A histidine on an exposed loop is the most distinctive residue of this site. The target is a 3-hydroxyacyl-ACP dehydratase from Solidesulfovibrio, a family in which a conserved histidine takes part in catalysis.

Target sequence: MSELNKAILAASRGDARMERDGWVCREFVFREDFPGFDGHFPNYPVLPAIIQMMAGASLTASWLGRIPEVCQVKNAKFMAPIHPNAVVHIHARAQGLETAEIRVLLGDRLAATFTLGFSLAV

That histidine is H40. Beside it on the loops lie F41, Y44 and P48; the nearby helices offer the nonpolar L4, A49, I50, M53 and M54, and a strand runs from C71 to F78 with the positive K77 near its end. Structures and outcomes here are all computed: better and worse reflect predictions about the interface, not binding measured in a laboratory.

The binder is a 67-residue miniprotein, and this is the first reference.

Starting binder: RPYADEVVDEFEVDGVTVRVYRESERVFRIEIEADGDLEAVYPVGAYLSAIMVRYGVTLRIRVRLRR

Predicted starting complex, target first:
């Protein structure tokens, strides 16, 4: 597991929890010293889109048993910036055998959505 | 039409190919291709964040990862 993936999991607060309709949710707080903010930007830290995608991928392990090899991200929309110390809830649900729907929330506000495509082949 | 898909930028950084299109007044469409895993895309993260914040746009992103 990469150092960046380790840092993402360390930003999680508590375990992933099963919710209604096949959704899994996990809470994340990315503090100011989170390495994924490096270079994003002096005096205005914004959580990079790719970190949100990687965090979403980490949640799929809840039903896959491991973080899968992502082969594509589809229909990713990033609608609001996420700053350090914000409480972020990430929701994931299996959409197909090798796809998952991800939502990133700031309270009731939808900050991002995307679909992960992954490979389960060895 | 004033906001037909128009090429805004096209570049490559560390093997990551990025094409940026203006899809509408408030939406940019971005196509990203890279070799390896999802983390390989991280080097373009600052650029993506900058255009979302600076222009107040929604980013519609597609990532394709080659083996």
């Amino acid at each position: 597991m990469s150092e960046l993936n380790k840092a993402i999991l360390a930003a999680s607060r508590g375990d992933a929890r099963m919710e209604r309709d096949g959704w899994v949710c996990r809470e994340f707080v990315f503090r100011e010293d989170f390495p994924g903010f490096d270079g994003h930007f002096p005096n205005y830290p914004v959580l990079p889109a790719i970190i949100q995608m990687m965090a979403g991928a980490s949640l799929t392990a809840s039903w896959l048993g491991r973080i899968p090899e992502v082969c594509q991200v589809k229909n990713a929309k990033f609608m609001a910036p996420i700053h350090p110390n914000a409480v972020v809830h990430i929701h994931a649900r299996a959409q197909g055998l090798e796809t998952a729907e991800i939502r990133v929330l700031l309270g009731d506000r939808l900050a991002a959505t995307f679909t992960l495509g992954f490979s389960l082949a060895v | 039409r004033p906001y037909a898909d128009e090429v805004v930028d096209e570049f490559e950084v560390d093997g990551v190919t990025v094409r940026v299109y203006r899809e509408s007044e408030r939406v940019f469409r971005i196509e990203i291709e890279a070799d390896g895993d999802l983390e390989a895309v991280y080097p373009v993260g600052a650029y993506l964040s900058a255009i979302m914040v600076r222009y107040g746009v929604t980013l519609r992103i597609r990532v394709r990862l080659r083996r």

Its helix 1 sets L38, E39, V41 and Y42 against the target's helices and H40. Helix 2 covers the loops with G45, A46, S49, A50, M52 and V53, and strand 4 pairs with the target's strand through L59, I61 and V63.

What happens when A50M lengthens a side chain on helix 2 while L65F puts an aromatic ring just after strand 4? The calculation sees no real change, so the reference stays as it is. M50 still touches the target's F41, and F65 keeps both V70 and C71 along with the backbone pairing to C71. V63 loses its contact with M53. One nonpolar side chain has replaced another at each position, which probably explains the level result.

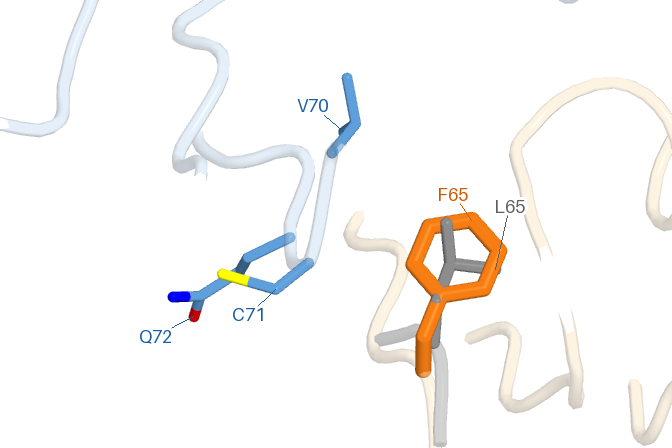
Close-up of L65F, with the old side chain in gray, the new one in orange and the target's V70, C71 and Q72 in blue. Only one of the repeated predictions is pictured each time, with dashes for its possible hydrogen bonds; the text follows the consensus of the predictions, so the two can differ.

Suppose Y42K trades a ring for a positive charge on helix 1, and A46D adds a negative charge at the start of helix 2. Is that a gain? It is a better predicted binder, and both mutations are carried forward. Y42 had touched L4, G36, H40 and I51 and hydrogen-bonded to the backbone of G36; K42 keeps only L4. A46 had met H40 partly through its own backbone, whereas D46 sits by the target's D38, a like charge. These contacts do not explain the gain, and the two mutations are not separated.

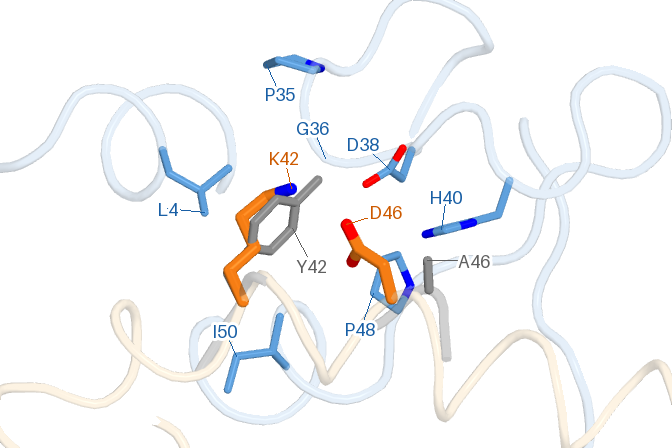
Close-up of Y42K and A46D with the target's L4, P35, G36, D38, H40, P48 and I50.

Can helix 2 take a negative charge through A50E, together with the shorter, branched side chain of M52I? This pair is strongly disfavored by the calculation, and the reference stands. E50 still lies against the target's F41, but a charge facing an aromatic ring is probably a poor match. I52 keeps F78 and gives up A80 and P81, and V53 also loses P81. S49 gains a hydrogen bond to H40, without rescuing the design.

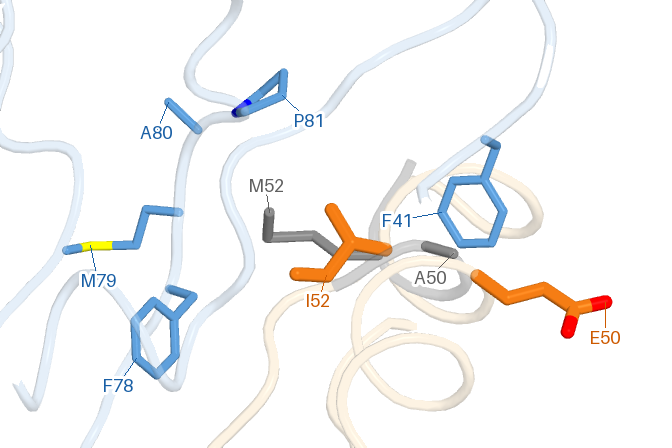
Close-up of M52I and A50E with the target's F41, F78, M79, A80 and P81.

What if M52I comes instead with G45S, a small polar addition on helix 2, and I30V, a slight trim on strand 3? Expected affinity is sharply reduced, so none of the three is kept. S45 hydrogen-bonds to the backbone of I50, and D46 gains a bond to H40. Against that, I52 again loses A80 and P81, and the binder's R67 loses its salt bridge with E69. Residue 30 has no steady target contact before or after. Less nonpolar contact at 52 may contribute, but the step cannot assign the blame.

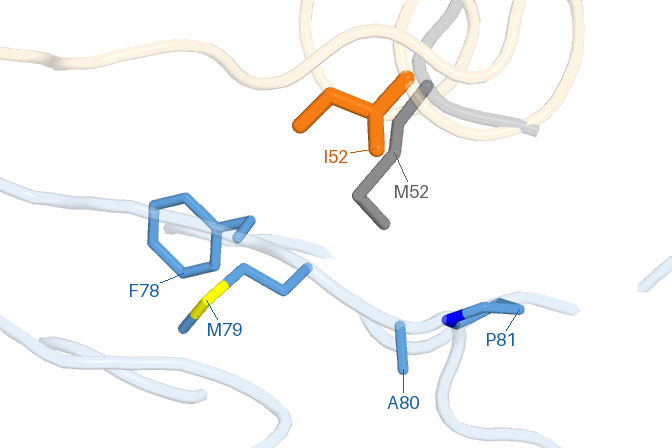
Close-up of M52I with the target's F78, M79, A80 and P81.

Would strand 4 accept a large ring through I61F, with L65R placing a positive charge just beyond it? The result is a far poorer predicted binder, and the reference is unchanged. I61 had rested on M53 and F78, with its backbone paired to A76; L65 had covered V70 and C71. The variant has no reliable bound arrangement, so its new contacts cannot be read. The ring may be too large for the space I61 fills, and a charge may suit V70 and C71 badly.

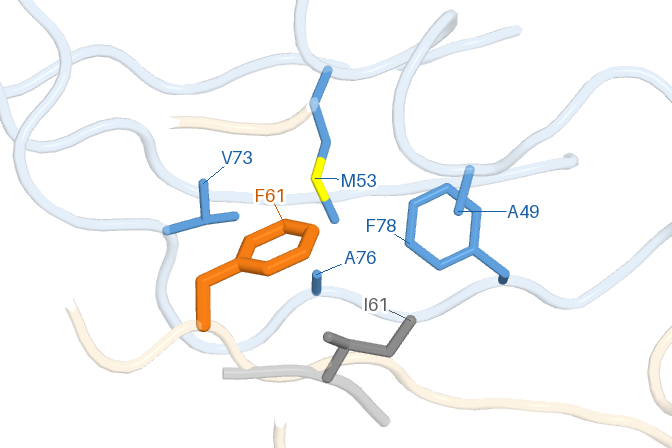
Close-up of I61F, the variant laid onto the earlier design's pose, with the target's A49, M53, V73, A76 and F78.

Do residues away from the interface matter? F28L and I32V both trim nonpolar side chains on strand 3. Together they are expected to reduce affinity greatly, and the reference is kept. Neither position has a steady target contact before or after, so the interface offers no explanation. Perhaps the smaller side chains weaken the binder's own packing.

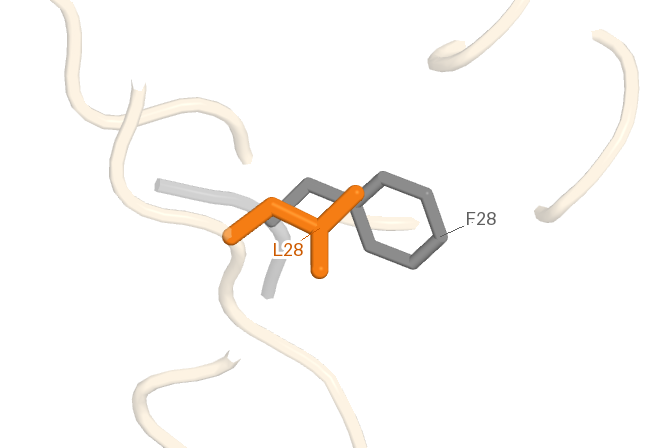
Close-up of F28L, where no target residue is close enough to be drawn.

How does G45S fare on its own, adding one small hydroxyl-bearing side chain to helix 2? The calculation favors it, and S45 joins the reference. G45 had only grazed P48 and A49; S45 makes equally light contact with P48 and I50. Around it, L38 gains V70 and D46 gains a hydrogen bond to H40, while V53 loses P81. A small polar side chain probably fits here without crowding the neighbors.

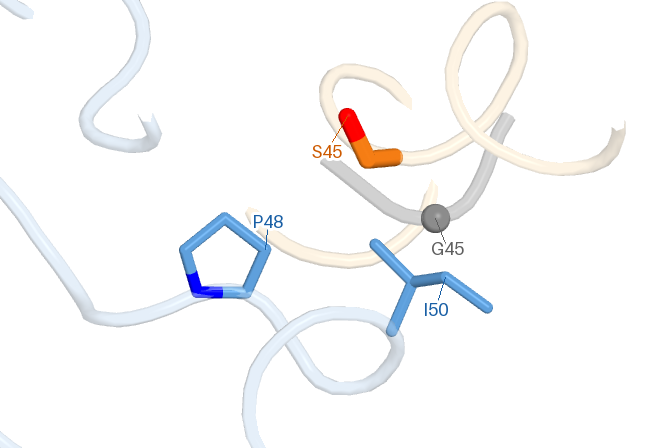
Close-up of G45S with the target's P48 and I50.

Next, S49T adds a methyl group on helix 2 while R26K keeps a positive charge on a loop. Does the extra bulk pay? No: this is a poorer predicted binder, and S49 and R26 remain. T49 actually contacts V46 and P48 more firmly than S49 did and hydrogen-bonds to the backbone of A49. S45 also gains I50, and R67 gains E69, while M52 loses P81. Residue 26 has no steady contact either way. The added contacts do not explain the decline.

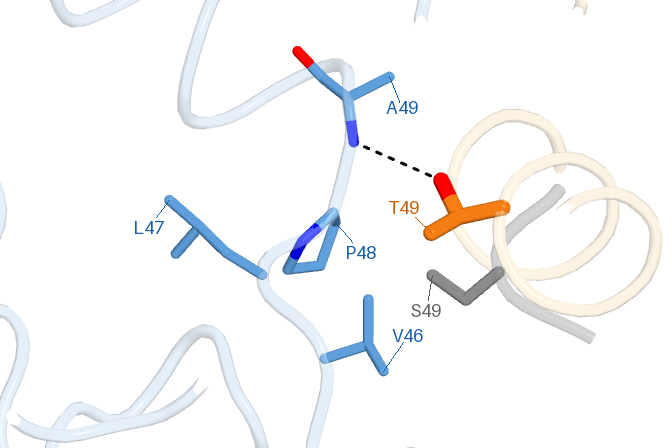
Close-up of S49T with the target's V46, L47, P48 and A49.

If V53L lengthens a nonpolar side chain on helix 2, does greater reach bring a stronger predicted interface? Affinity is expected to fall, and V53 stays in the reference. V53 touches Y44 and V46; L53 reaches those two plus F41 and P81. S49 also gains H40 and R67 gains E69, though M52 loses P81. More contact has come with a worse prediction, and the contact changes do not say why.

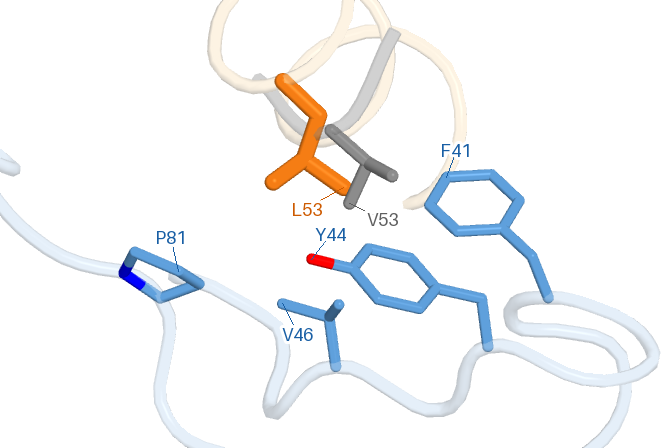
Close-up of V53L with the target's F41, Y44, V46 and P81.

And A50E alone, with nothing else changed on helix 2? It too is disfavored by the calculation, so A50 is retained. A50 and E50 both lie against F41, and R67 even gains E69. With the mutation isolated, the likeliest reason is the negative charge set against a nonpolar ring.

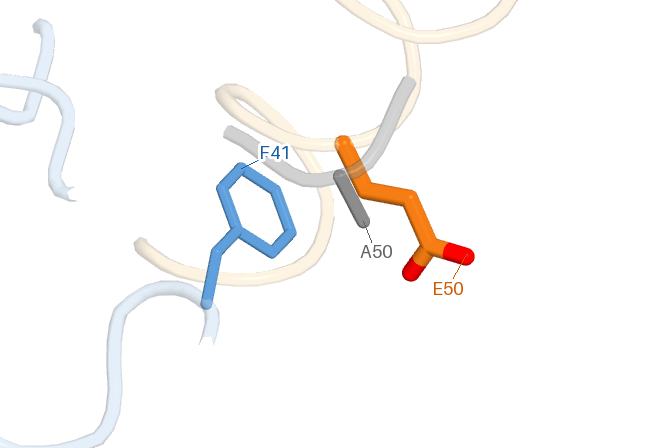
Close-up of A50E with the target's F41.

Consider three at once: E39R reverses a charge on helix 1, I61L reshapes a nonpolar side chain on strand 4, and L65M swaps in a more flexible one beyond it. What is the verdict? The trio is a much poorer predicted binder, and the reference holds. E39 had hydrogen-bonded to S2 and rested on L4 and M54, while I61 and L65 supplied nonpolar contact and backbone pairing. No dependable bound arrangement emerges for the variant. Losing the negative charge at 39 may contribute, but no single mutation can be blamed.

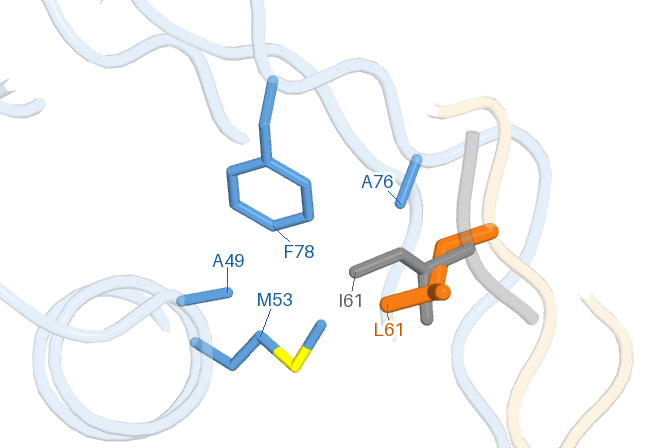
Close-up of I61L with the target's A49, M53, A76 and F78.

Could E39I, A50V and I61T work together, making helix 1 more nonpolar, helix 2 slightly bulkier and strand 4 more polar? Expected affinity drops steeply, and all three are left out. E39's bond to S2, A50's contact with F41 and I61's place against M53 and F78 are the features at stake, and again the complex is not modelled with confidence. A smaller, more polar side chain at 61 may suit those nonpolar neighbors less well, though the mutations remain entangled.

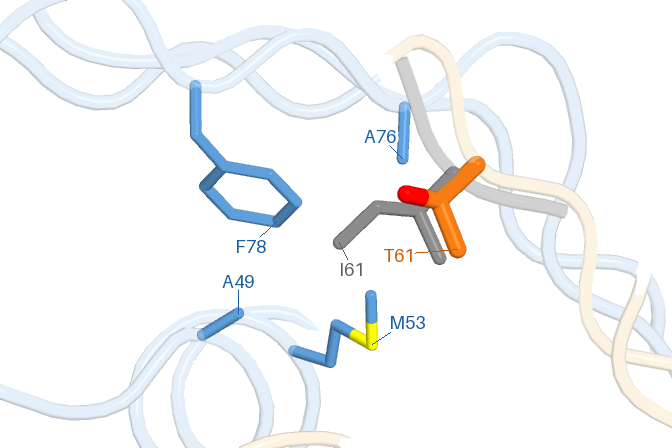
Close-up of I61T with the target's A49, M53, A76 and F78.

Now R60N removes a positive charge from strand 4, and L65P places a rigid proline after it. Does the interface tolerate this? It does more than that: the pair is a better predicted binder and becomes part of the reference. R60 had lain along K77, a like charge; N60 instead hydrogen-bonds to the backbone of N75. P65 has no steady contact, so L65's hold on V70 and C71 is gone. The whole pose shifts: L59 now pairs with N75 and A76, and T58 touches N75, while D46 loses its packing on H40, A50 loses F41 and M52 loses P81. Relief from the like charge beside K77 may help, but the contribution of L65P is unknown.

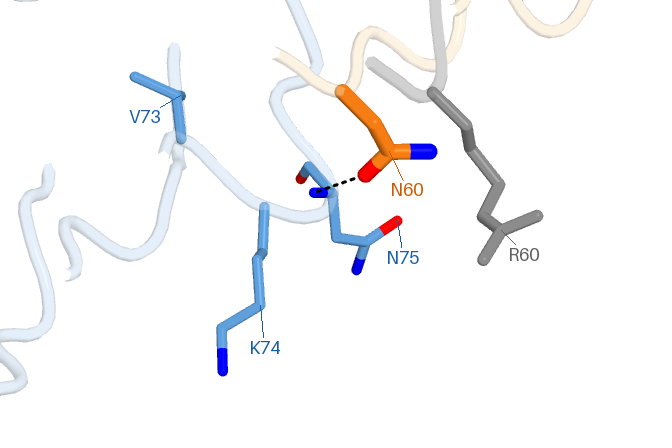
Close-up of R60N, the old binder laid onto the new pose, with the target's V73, K74 and N75.

With that shifted pose as the reference, can S45F and V57F add two aromatic rings, one on helix 2 and one on strand 4? The calculation strongly disfavors them, and neither is adopted. F45 reaches A49, I50 and M53, and F57 settles on F78, where S45 and V57 had made only light contacts. K42 gains I50 and L59 gains A76. Yet L38 loses M54, V41 loses I50 and M52 loses F78. The bulky rings may push neighboring side chains out of place.

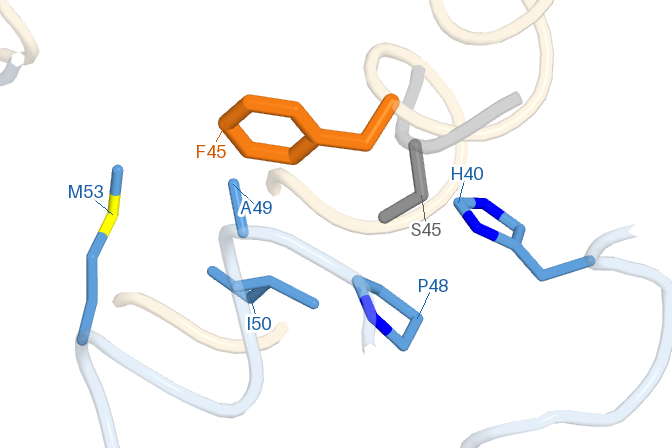
Close-up of S45F with the target's H40, P48, A49, I50 and M53.

What of D5G on strand 1, V53L on helix 2 and G56D at the start of strand 4, made together? The set is expected to enhance affinity, and all three mutations enter the reference. Residue 5 has no steady contact before or after. In the shifted pose V53 had none either, and L53 now rests on Y44. G56 had also been idle, whereas D56 forms a salt bridge with K77. L59 loses its pairing with N75. Opposite charges at 56 and 77 are a plausible source of the gain, but it is shared among three mutations.

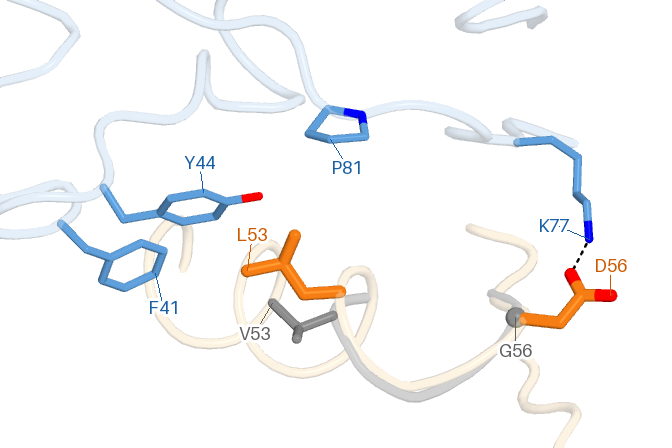
Close-up of V53L and G56D with the target's F41, Y44, K77 and P81.

Does M52I, alone this time, alter the balance on helix 2? It ranks level with the reference, which keeps M52. M52 touches A49 and F78; I52 keeps only F78. Either nonpolar side chain seems acceptable in this pose.

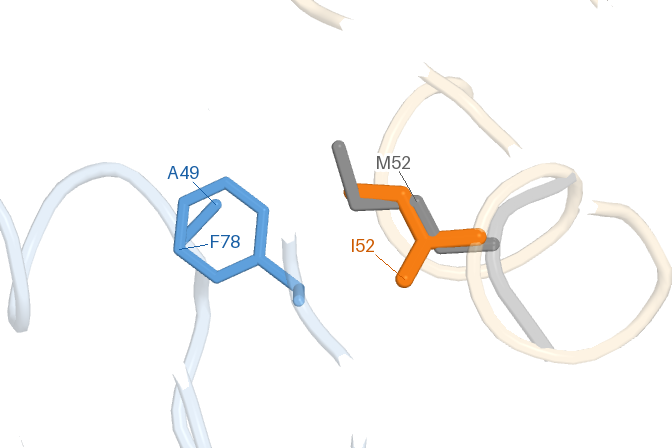
Close-up of M52I with the target's A49 and F78.

The overall best is therefore the reference carrying D5G, Y42K, G45S, A46D, V53L, G56D, R60N and L65P, a far better predicted binder than the start.

Best binder: RPYAGEVVDEFEVDGVTVRVYRESERVFRIEIEADGDLEAVKPVSDYLSAIMLRYDVTLNIRVRPRR

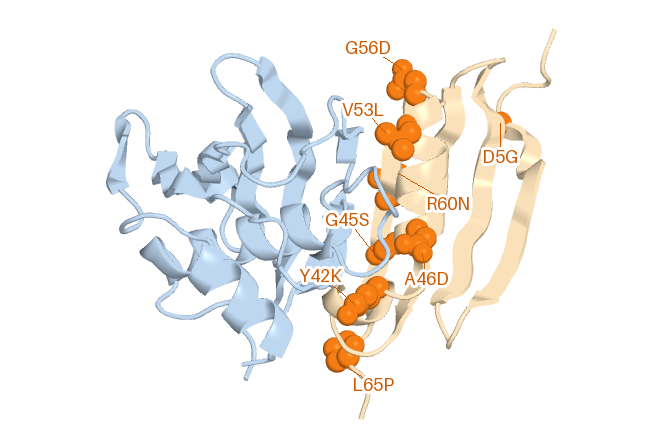
The whole final complex, target in pale blue and binder in pale orange, with the side chains that differ from the start as orange spheres.

What, then, does this target want from a binder? The predictions favor a nonpolar core: L38 and V41 against I50, M53, M54 and V70, with I61 against M53 and V73. Every replacement tried at 61 (F, L or T) did far worse, though always with other mutations, so keeping isoleucine is prudent rather than proven. E39, bonded to S2, deserves the same caution. Near H40, the best design uses D46 and S49, both hydrogen-bonded to it, and a small serine at 45, which helped on its own.

Beside K77, the predictions favor a negative side chain at 56 and a neutral, polar one at 60 over a positive charge. At 50, small and uncharged is the safer choice, since glutamate hurt even alone. Position 52 accepts methionine or isoleucine in the final pose, and leucine at 53 depends on context: worse alone in the earlier pose, part of a winning set in the later one. Avoid bulky rings at 45 and 57, and be wary of trimming F28 and I32, which appear to matter without touching the target. Above all, more contacts did not reliably mean a better prediction.